The starting design is a 65-residue minibinder that lays two helices against an HRDC domain-containing protein from Deinococcus.

Target: MPPPPSRARAKNTAILDRLRGSPLAASPLLAAEAGPPPNPDAAPQVAEALRELRRELSRESGHSAYVVYPNSALEALAQAQPRTLGALRGVPGLGEKRIAAYGERIVNAVNTALGD

Starting binder: SDEEDYSARERAMEEAQDRLFYLYMRHRRRRIAAGASPEELQRLFDEYSPLFDAYYDLAKALSSQ

Predicted starting complex, target first:
């Protein structure tokens, strides 16, 4: 029997279970065709890049990490893999203020993590 | 560790936003199952975006105390 997870780890597991099979990739705002569809094999490395970006933004702003974006939004971003600012509008957990504040940095981190 | 240093207020705030996240996801799944167009899904996002913004504003205010 595995040890009980920490509270943050347990919330991440529940979020991933709820996202499994969800069509998060659809972007209703794209004026042009989106890039390649999300790659599930890349989701862990996108999530890691977004954790690192969140640490940077937290340091720059002086706010706690969840203020930048909570784990639920982070995991949704890793699944959706938005490559444009427009694609961010379809990602749950991010309102227009977070998109305005962090959106360019998020998209850059996603594109960098997806390679190349 | 950031998880070990969360105040009770910060944890309550994160839990409230997670609850809003799951509510949005439930509505989105229902709309997709009902055949929602991209425009209808955009309207759903626009309905919830100010609520996520409100949580962001509150989280920032609590983080500044």
């Amino acid at each position: 029997m595995p040890p009980p997870p920490s509270r943050a780890r347990a919330k991440n597991t529940a979020i991933l279970d709820r996202l499994r099979g969800s069509p998060l990739a659809a972007s209703p705002l794209l004026a042009a065709e989106a890039g390649p569809p999300p790659n599930p094999d890349a989701a862990p490395q996108v999530a890691e890049a977004l954790r690192e970006l969140r640490r940077e933004l937290s340091r720059e702003s002086g706010h706690s990490a969840y203020v930048v974006y909570p784990n639920s939004a982070l995991e949704a971003l890793a699944q959706a893999q938005p490559r444009t600012l427009g694609a961010l509008r379809g990602v749950p957990g991010l309102g227009e203020k977070r998109i305005a504040a962090y959106g360019e940095r998020i998209v850059n981190a996603v594109n960098t993590a997806l390679g190349d | 560790s950031d998880e070990e240093d969360y105040s009770a207020r910060e944890r309550a705030m994160e839990e409230a936003q997670d609850r809003l996240f799951y509510l949005y996801m439930r509505h989105r799944r229902r709309r997709i199952a009902a055949g929602a167009s991209p425009e209808e899904l955009q309207r759903l996002f626009d309905e919830y975006s100010p609520l996520f913004d409100a949580y962001y504003d509150l989280a920032k205010a609590l983080s500044s105390q």

Helix 1 runs from the target's Y66 past K11 and S72 to P92. Helix 2 follows the target's R89–G95 loop, crosses K97 and R98, and ends beside H63. All structures and binding effects here are computed, so however plausible, they remain unmeasured. Each mutant is built on the incumbent, the best design so far.

With D5N and F52W, predicted binding improves. Binder position 5 has no stable contact either way, while the larger W52 ring keeps the target's G93 and adds P92. Wider coverage of that loop is the likelier cause, though the substitutions are not tested separately. Both are carried forward.

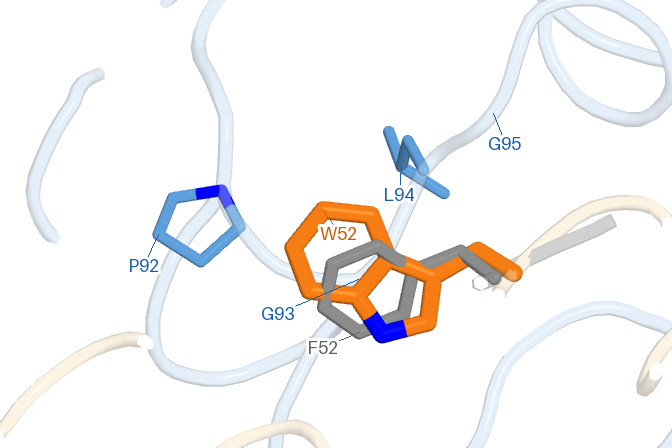
F52W beside target P92–G95, with the old side chain gray, the new one orange and target residues blue. Each close-up shows one of several predicted models, with close polar atoms joined by dashes; the text counts only contacts that most of the models share.

F21L with D53E is expected to weaken the complex greatly. The binder's L21 keeps target P92 and gains I15 but gives up S72 and A76. Its longer E53 loses both the contact with target K97 and the hydrogen bond to that residue's backbone. Either loss could be responsible.

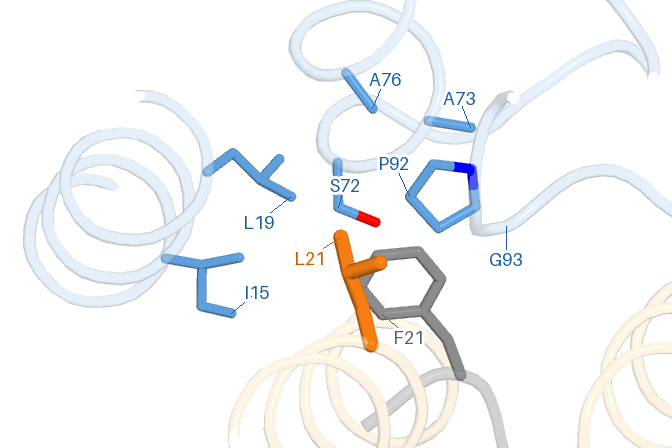
F21L among target I15, S72, A76 and P92.

Modeled next are M13R and S63D, which appear to impair binding severely. In the incumbent, M13 lies against target Y66, and S63 hydrogen-bonds to target H63 and the S64 backbone. Both positions become charged, but the mutant cannot be placed reliably, so the cause stays open.

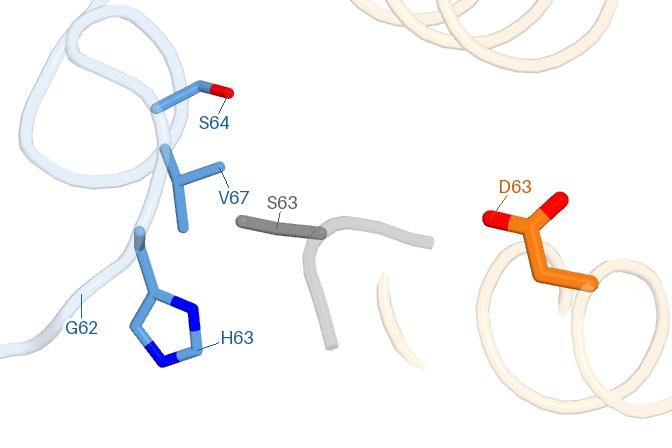
S63D laid onto the earlier pose, near target H63 and S64.

The F21L, W52E mutant is predicted to bind much less strongly. The binder shifts, and its L21 retains only target P92. Its E52 forms a salt bridge with target R98 but leaves P92, suggesting that an ion pair cannot make up for losing two aromatic rings here.

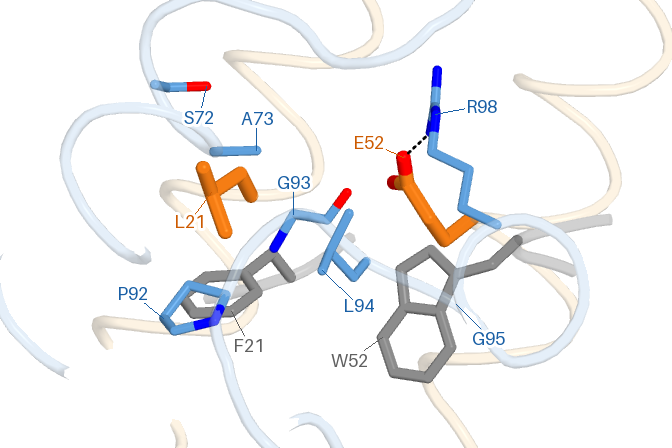
F21L and W52E with target S72, P92, G93 and R98.

The predicted effect of M25V and S63H on affinity is strongly detrimental. The binder's short V25 does not reach target P92 as methionine does. The new histidine rests against target S64 but makes neither of serine's hydrogen bonds, so both helices give something up.

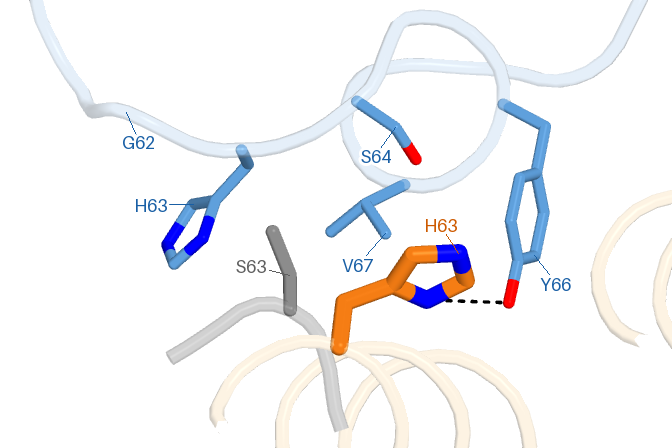
S63H beside target H63, S64 and Y66.

With Q17R and M25R, modeled binding weakens sharply, and no dependable pose emerges. The incumbent's Q17 hydrogen-bonds to target R98, and its M25 touches P92. Arginine at 17 would bring like charges together, a possible but unconfirmed explanation.

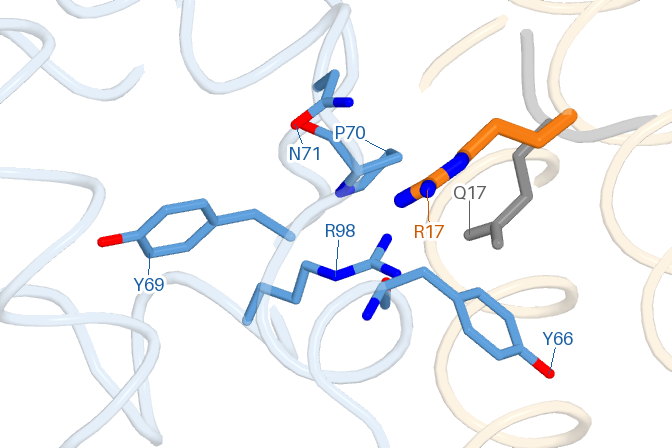
Q17R laid onto the earlier pose, near target P70 and R98.

Q17N together with A59S is expected to strengthen the complex. The binder's shorter N17 trades the hydrogen bond to target R98 for contact with P70, while S59 sits against target Y66 and V67 just as alanine does. Elsewhere, binder D18 regains a salt bridge to target K11, F21 picks up I15 and R18, and M25 moves from P92 to R18 and L19. The gain may come from this resettling of helix 1, though neither substitution can claim it alone. This mutant becomes the incumbent.

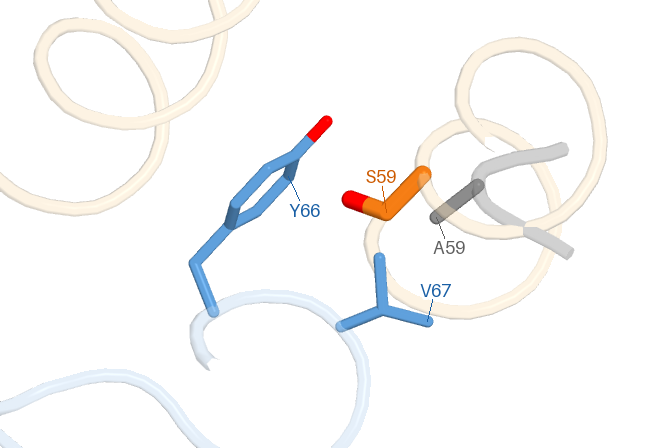
A59S against target Y66 and V67.

Y22D and S63Q, modeled together, appear to impair binding. The binder's D22 forms a salt bridge with target R18 but loses tyrosine's contact with A14, and binder M25 leaves R18. Q63 preserves the hydrogen bonds to target H63 and S64, so lost packing on helix 1 is the more apparent cost.

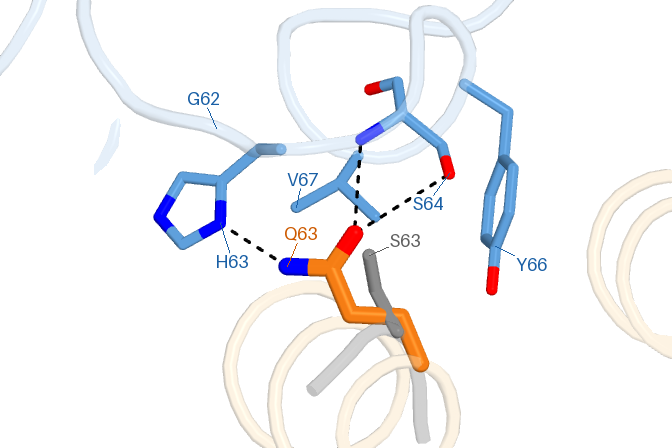
S63Q beside target H63 and S64.

The E14L, M25V mutant is predicted to bind less strongly. The binder's L14 finds target Y66, and V25 keeps L19 while exchanging R18 for P92. The pose shifts, however, breaking the salt bridge from binder D18 to target K11 and the contact from N17 to P70. These losses may outweigh the new nonpolar contacts.

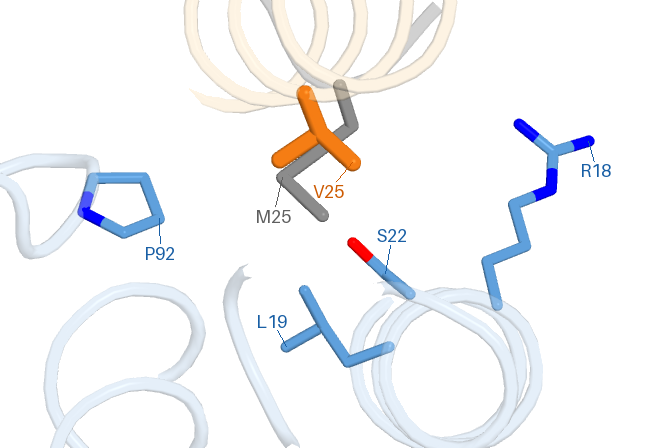
M25V among target R18, L19 and P92.

For Y56D with K60I, the computed effect on affinity is severely detrimental, with no trustworthy placement. The incumbent's Y56 nestles among target V67, K97, R98 and Y102, hydrogen-bonding to the last, while its K60 lies along H63 and V67. Aspartate is probably too short and polar to fill the ring's place.

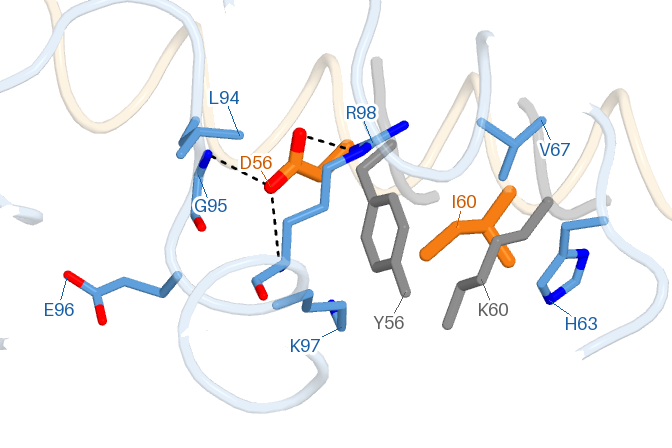
Y56D and K60I with target H63, V67, K97 and R98.

With F45Y and Y56M, predicted binding falls steeply and the pose becomes uncertain. The incumbent's F45 covers target R89, G90 and V91, where an added hydroxyl may not fit. Methionine at binder position 56 stays hydrophobic but offers neither a ring nor tyrosine's hydrogen bond to target Y102.

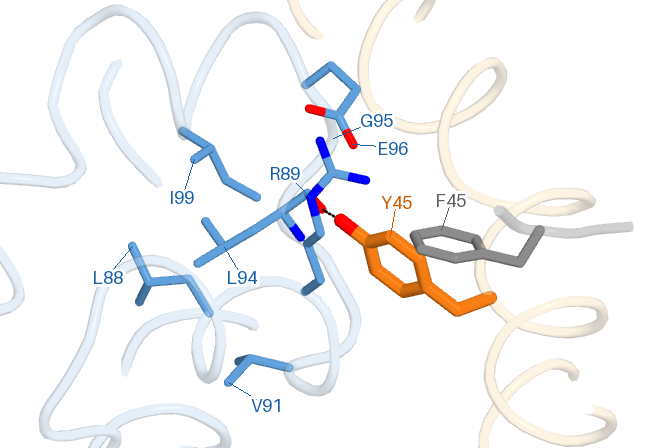
F45Y near target R89, V91 and L94.

N17R plus F45S is expected to weaken the complex drastically, leaving no reliable arrangement. Serine removes the ring that covers target R89–V91, and arginine replaces a compact neighbor of target P70. Both mutants with arginine at 17 fare this way, although each has another substitution that could account for it.

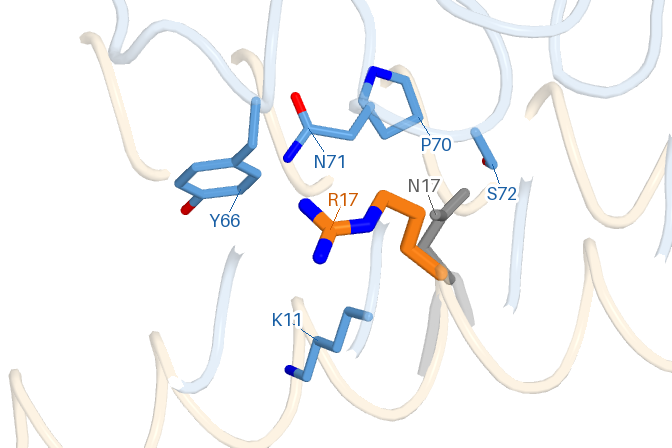
N17R laid onto the earlier pose, near target K11, P70 and S72.

In the model, Y22L and Y56A appear to impair binding greatly. The binder's position is unresolved, but the pair removes one ring from target A14 and R18 and another from the site between target V67 and Y102. Alanine would leave the latter largely empty.

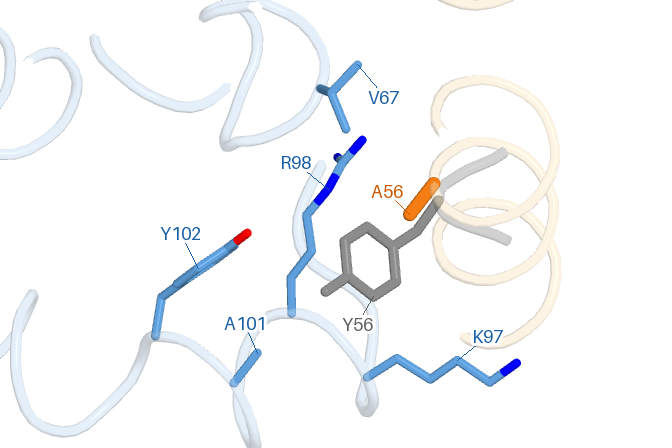
Y56A among target V67, K97, R98 and Y102.

The M13G, Y22K mutant is expected to bind less strongly. The binder's G13 only grazes target Y66, and glycine tends to destabilize helices. Its K22 holds no lasting contact, perhaps repelled by target R18. The binder shifts, drawing its F21 and M25 off R18 as well.

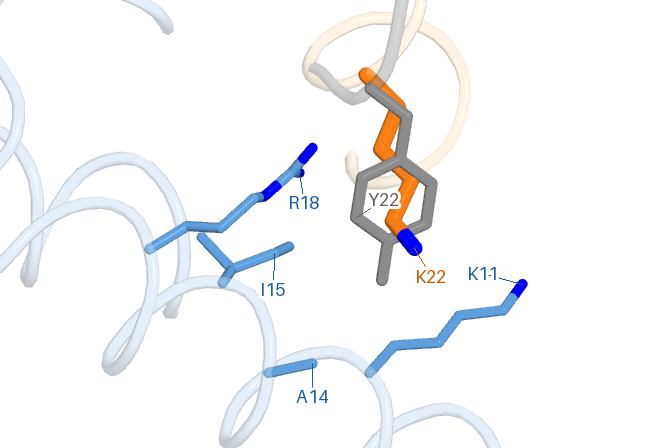
Y22K near target K11, A14 and R18.

The expected effect of F21L and Y55F on affinity is detrimental. Binder position 55 makes no consistent contact with either ring. The incumbent's F21 spans target I15, R18, L19, S72 and P92, whereas leucine keeps only P92 in a shifted pose. That points to position 21, although an indirect effect of Y55F is possible.

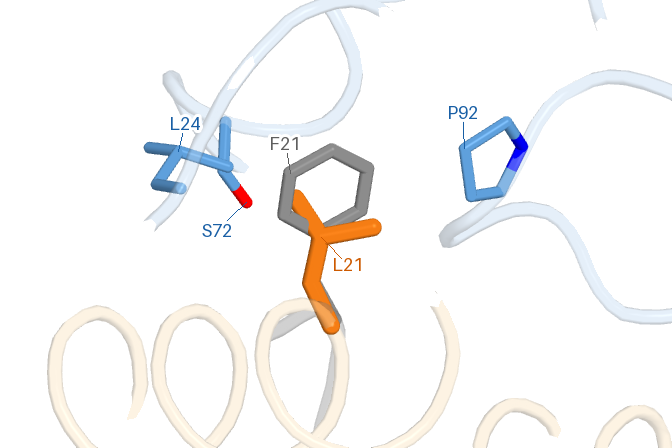
F21L with target L24, S72 and P92, the old binder laid onto the new pose.

With F21L and Y56N, computed binding weakens greatly, and the binder has no well-defined position. Each helix loses a widely connected ring, and asparagine probably cannot span target V67 to Y102 as tyrosine does. The drop exceeds that of the previous F21L mutant, consistent with an added cost at 56.

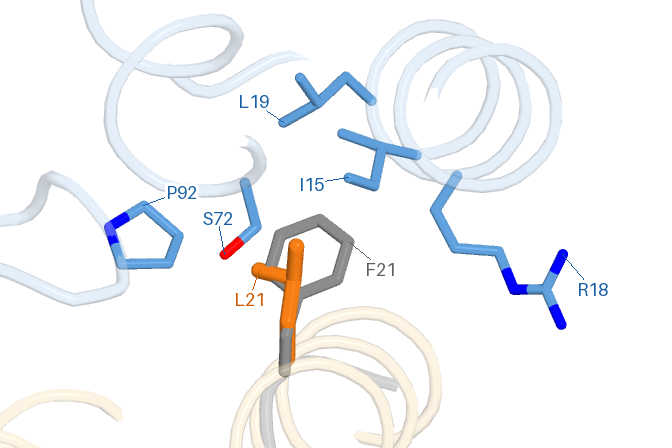
F21L laid onto the earlier pose, among target I15, R18, L19, S72 and P92.

R11L with D46V is expected to weaken the complex markedly. Leucine removes a like-charge pairing with target R7, and valine replaces an aspartate that only brushes target R89; neither new residue engages the target. These local changes do not explain the result, but the pose moves, separating binder D18 from target K11 and F21 from R18 and L19.

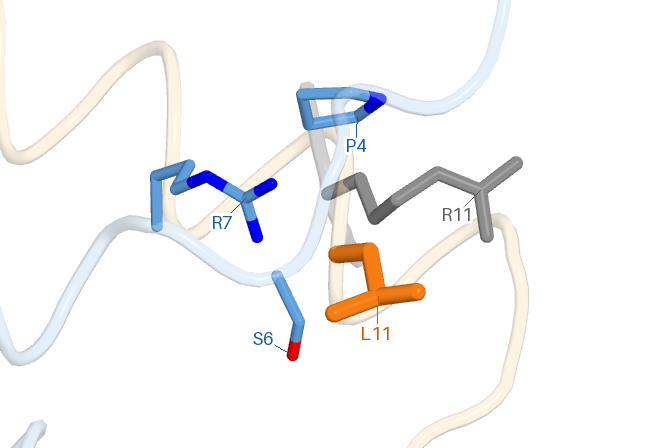
R11L near target P4, S6 and R7.

When M25I and P38I are modeled, they appear to impair binding severely. The binder's I25 leaves target R18 and L19 and only skims P92. Its I38 gives up proline's fit against target A26, S27 and P28 for a glancing contact with L29. The pose shifts too, and the salt bridge to target K11 is lost.

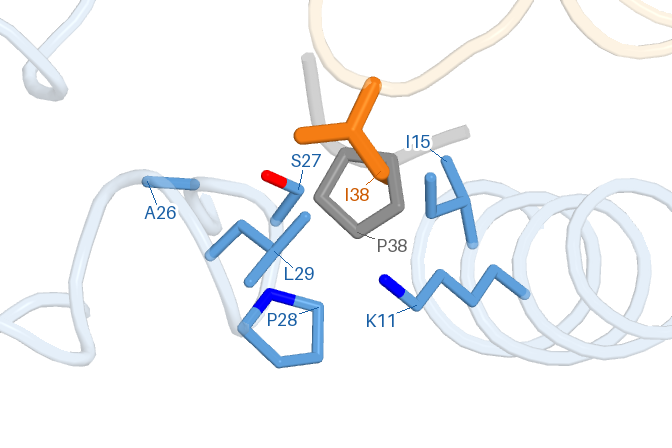
P38I near target A26, S27, P28 and L29.

The best design overall carries D5N, Q17N, F52W and A59S. It is predicted to bind better than the start, with a confidently modeled interface.

Final binder: SDEENYSARERAMEEANDRLFYLYMRHRRRRIAAGASPEELQRLFDEYSPLWDAYYDLSKALSSQ

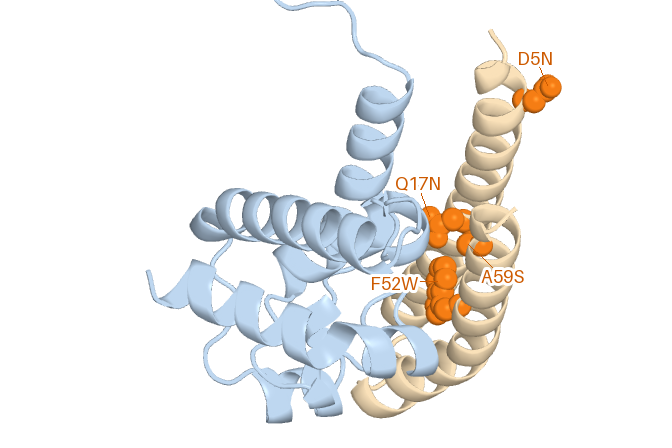
The final complex, with the target pale blue, the binder pale orange and side chains that differ from the start as orange spheres.

The predictions favor a binder built around aromatic side chains, with the caution that every substitution is tested in a pair. The best supported are F21, spanning target I15, R18, L19, S72 and P92, and Y56, lying between target V67 and Y102; every mutant replacing either does worse. Binder W52 and F45 cover the target's R89–G93 stretch, while Y22 and a long, unbranched M25 lie against target R18.

Around these, the models favor compact polar residues: N17 by target P70, D18 paired with K11, D53 on the E96–K97 backbone, D57 paired with K97, and S63 at H63 and S64. They argue against shrinking the rings, putting β-branched residues at binder position 25, or adding positive charge at 13, 17, 22 or 25. Trading a ring for a salt bridge is also disfavored, even on this basic surface.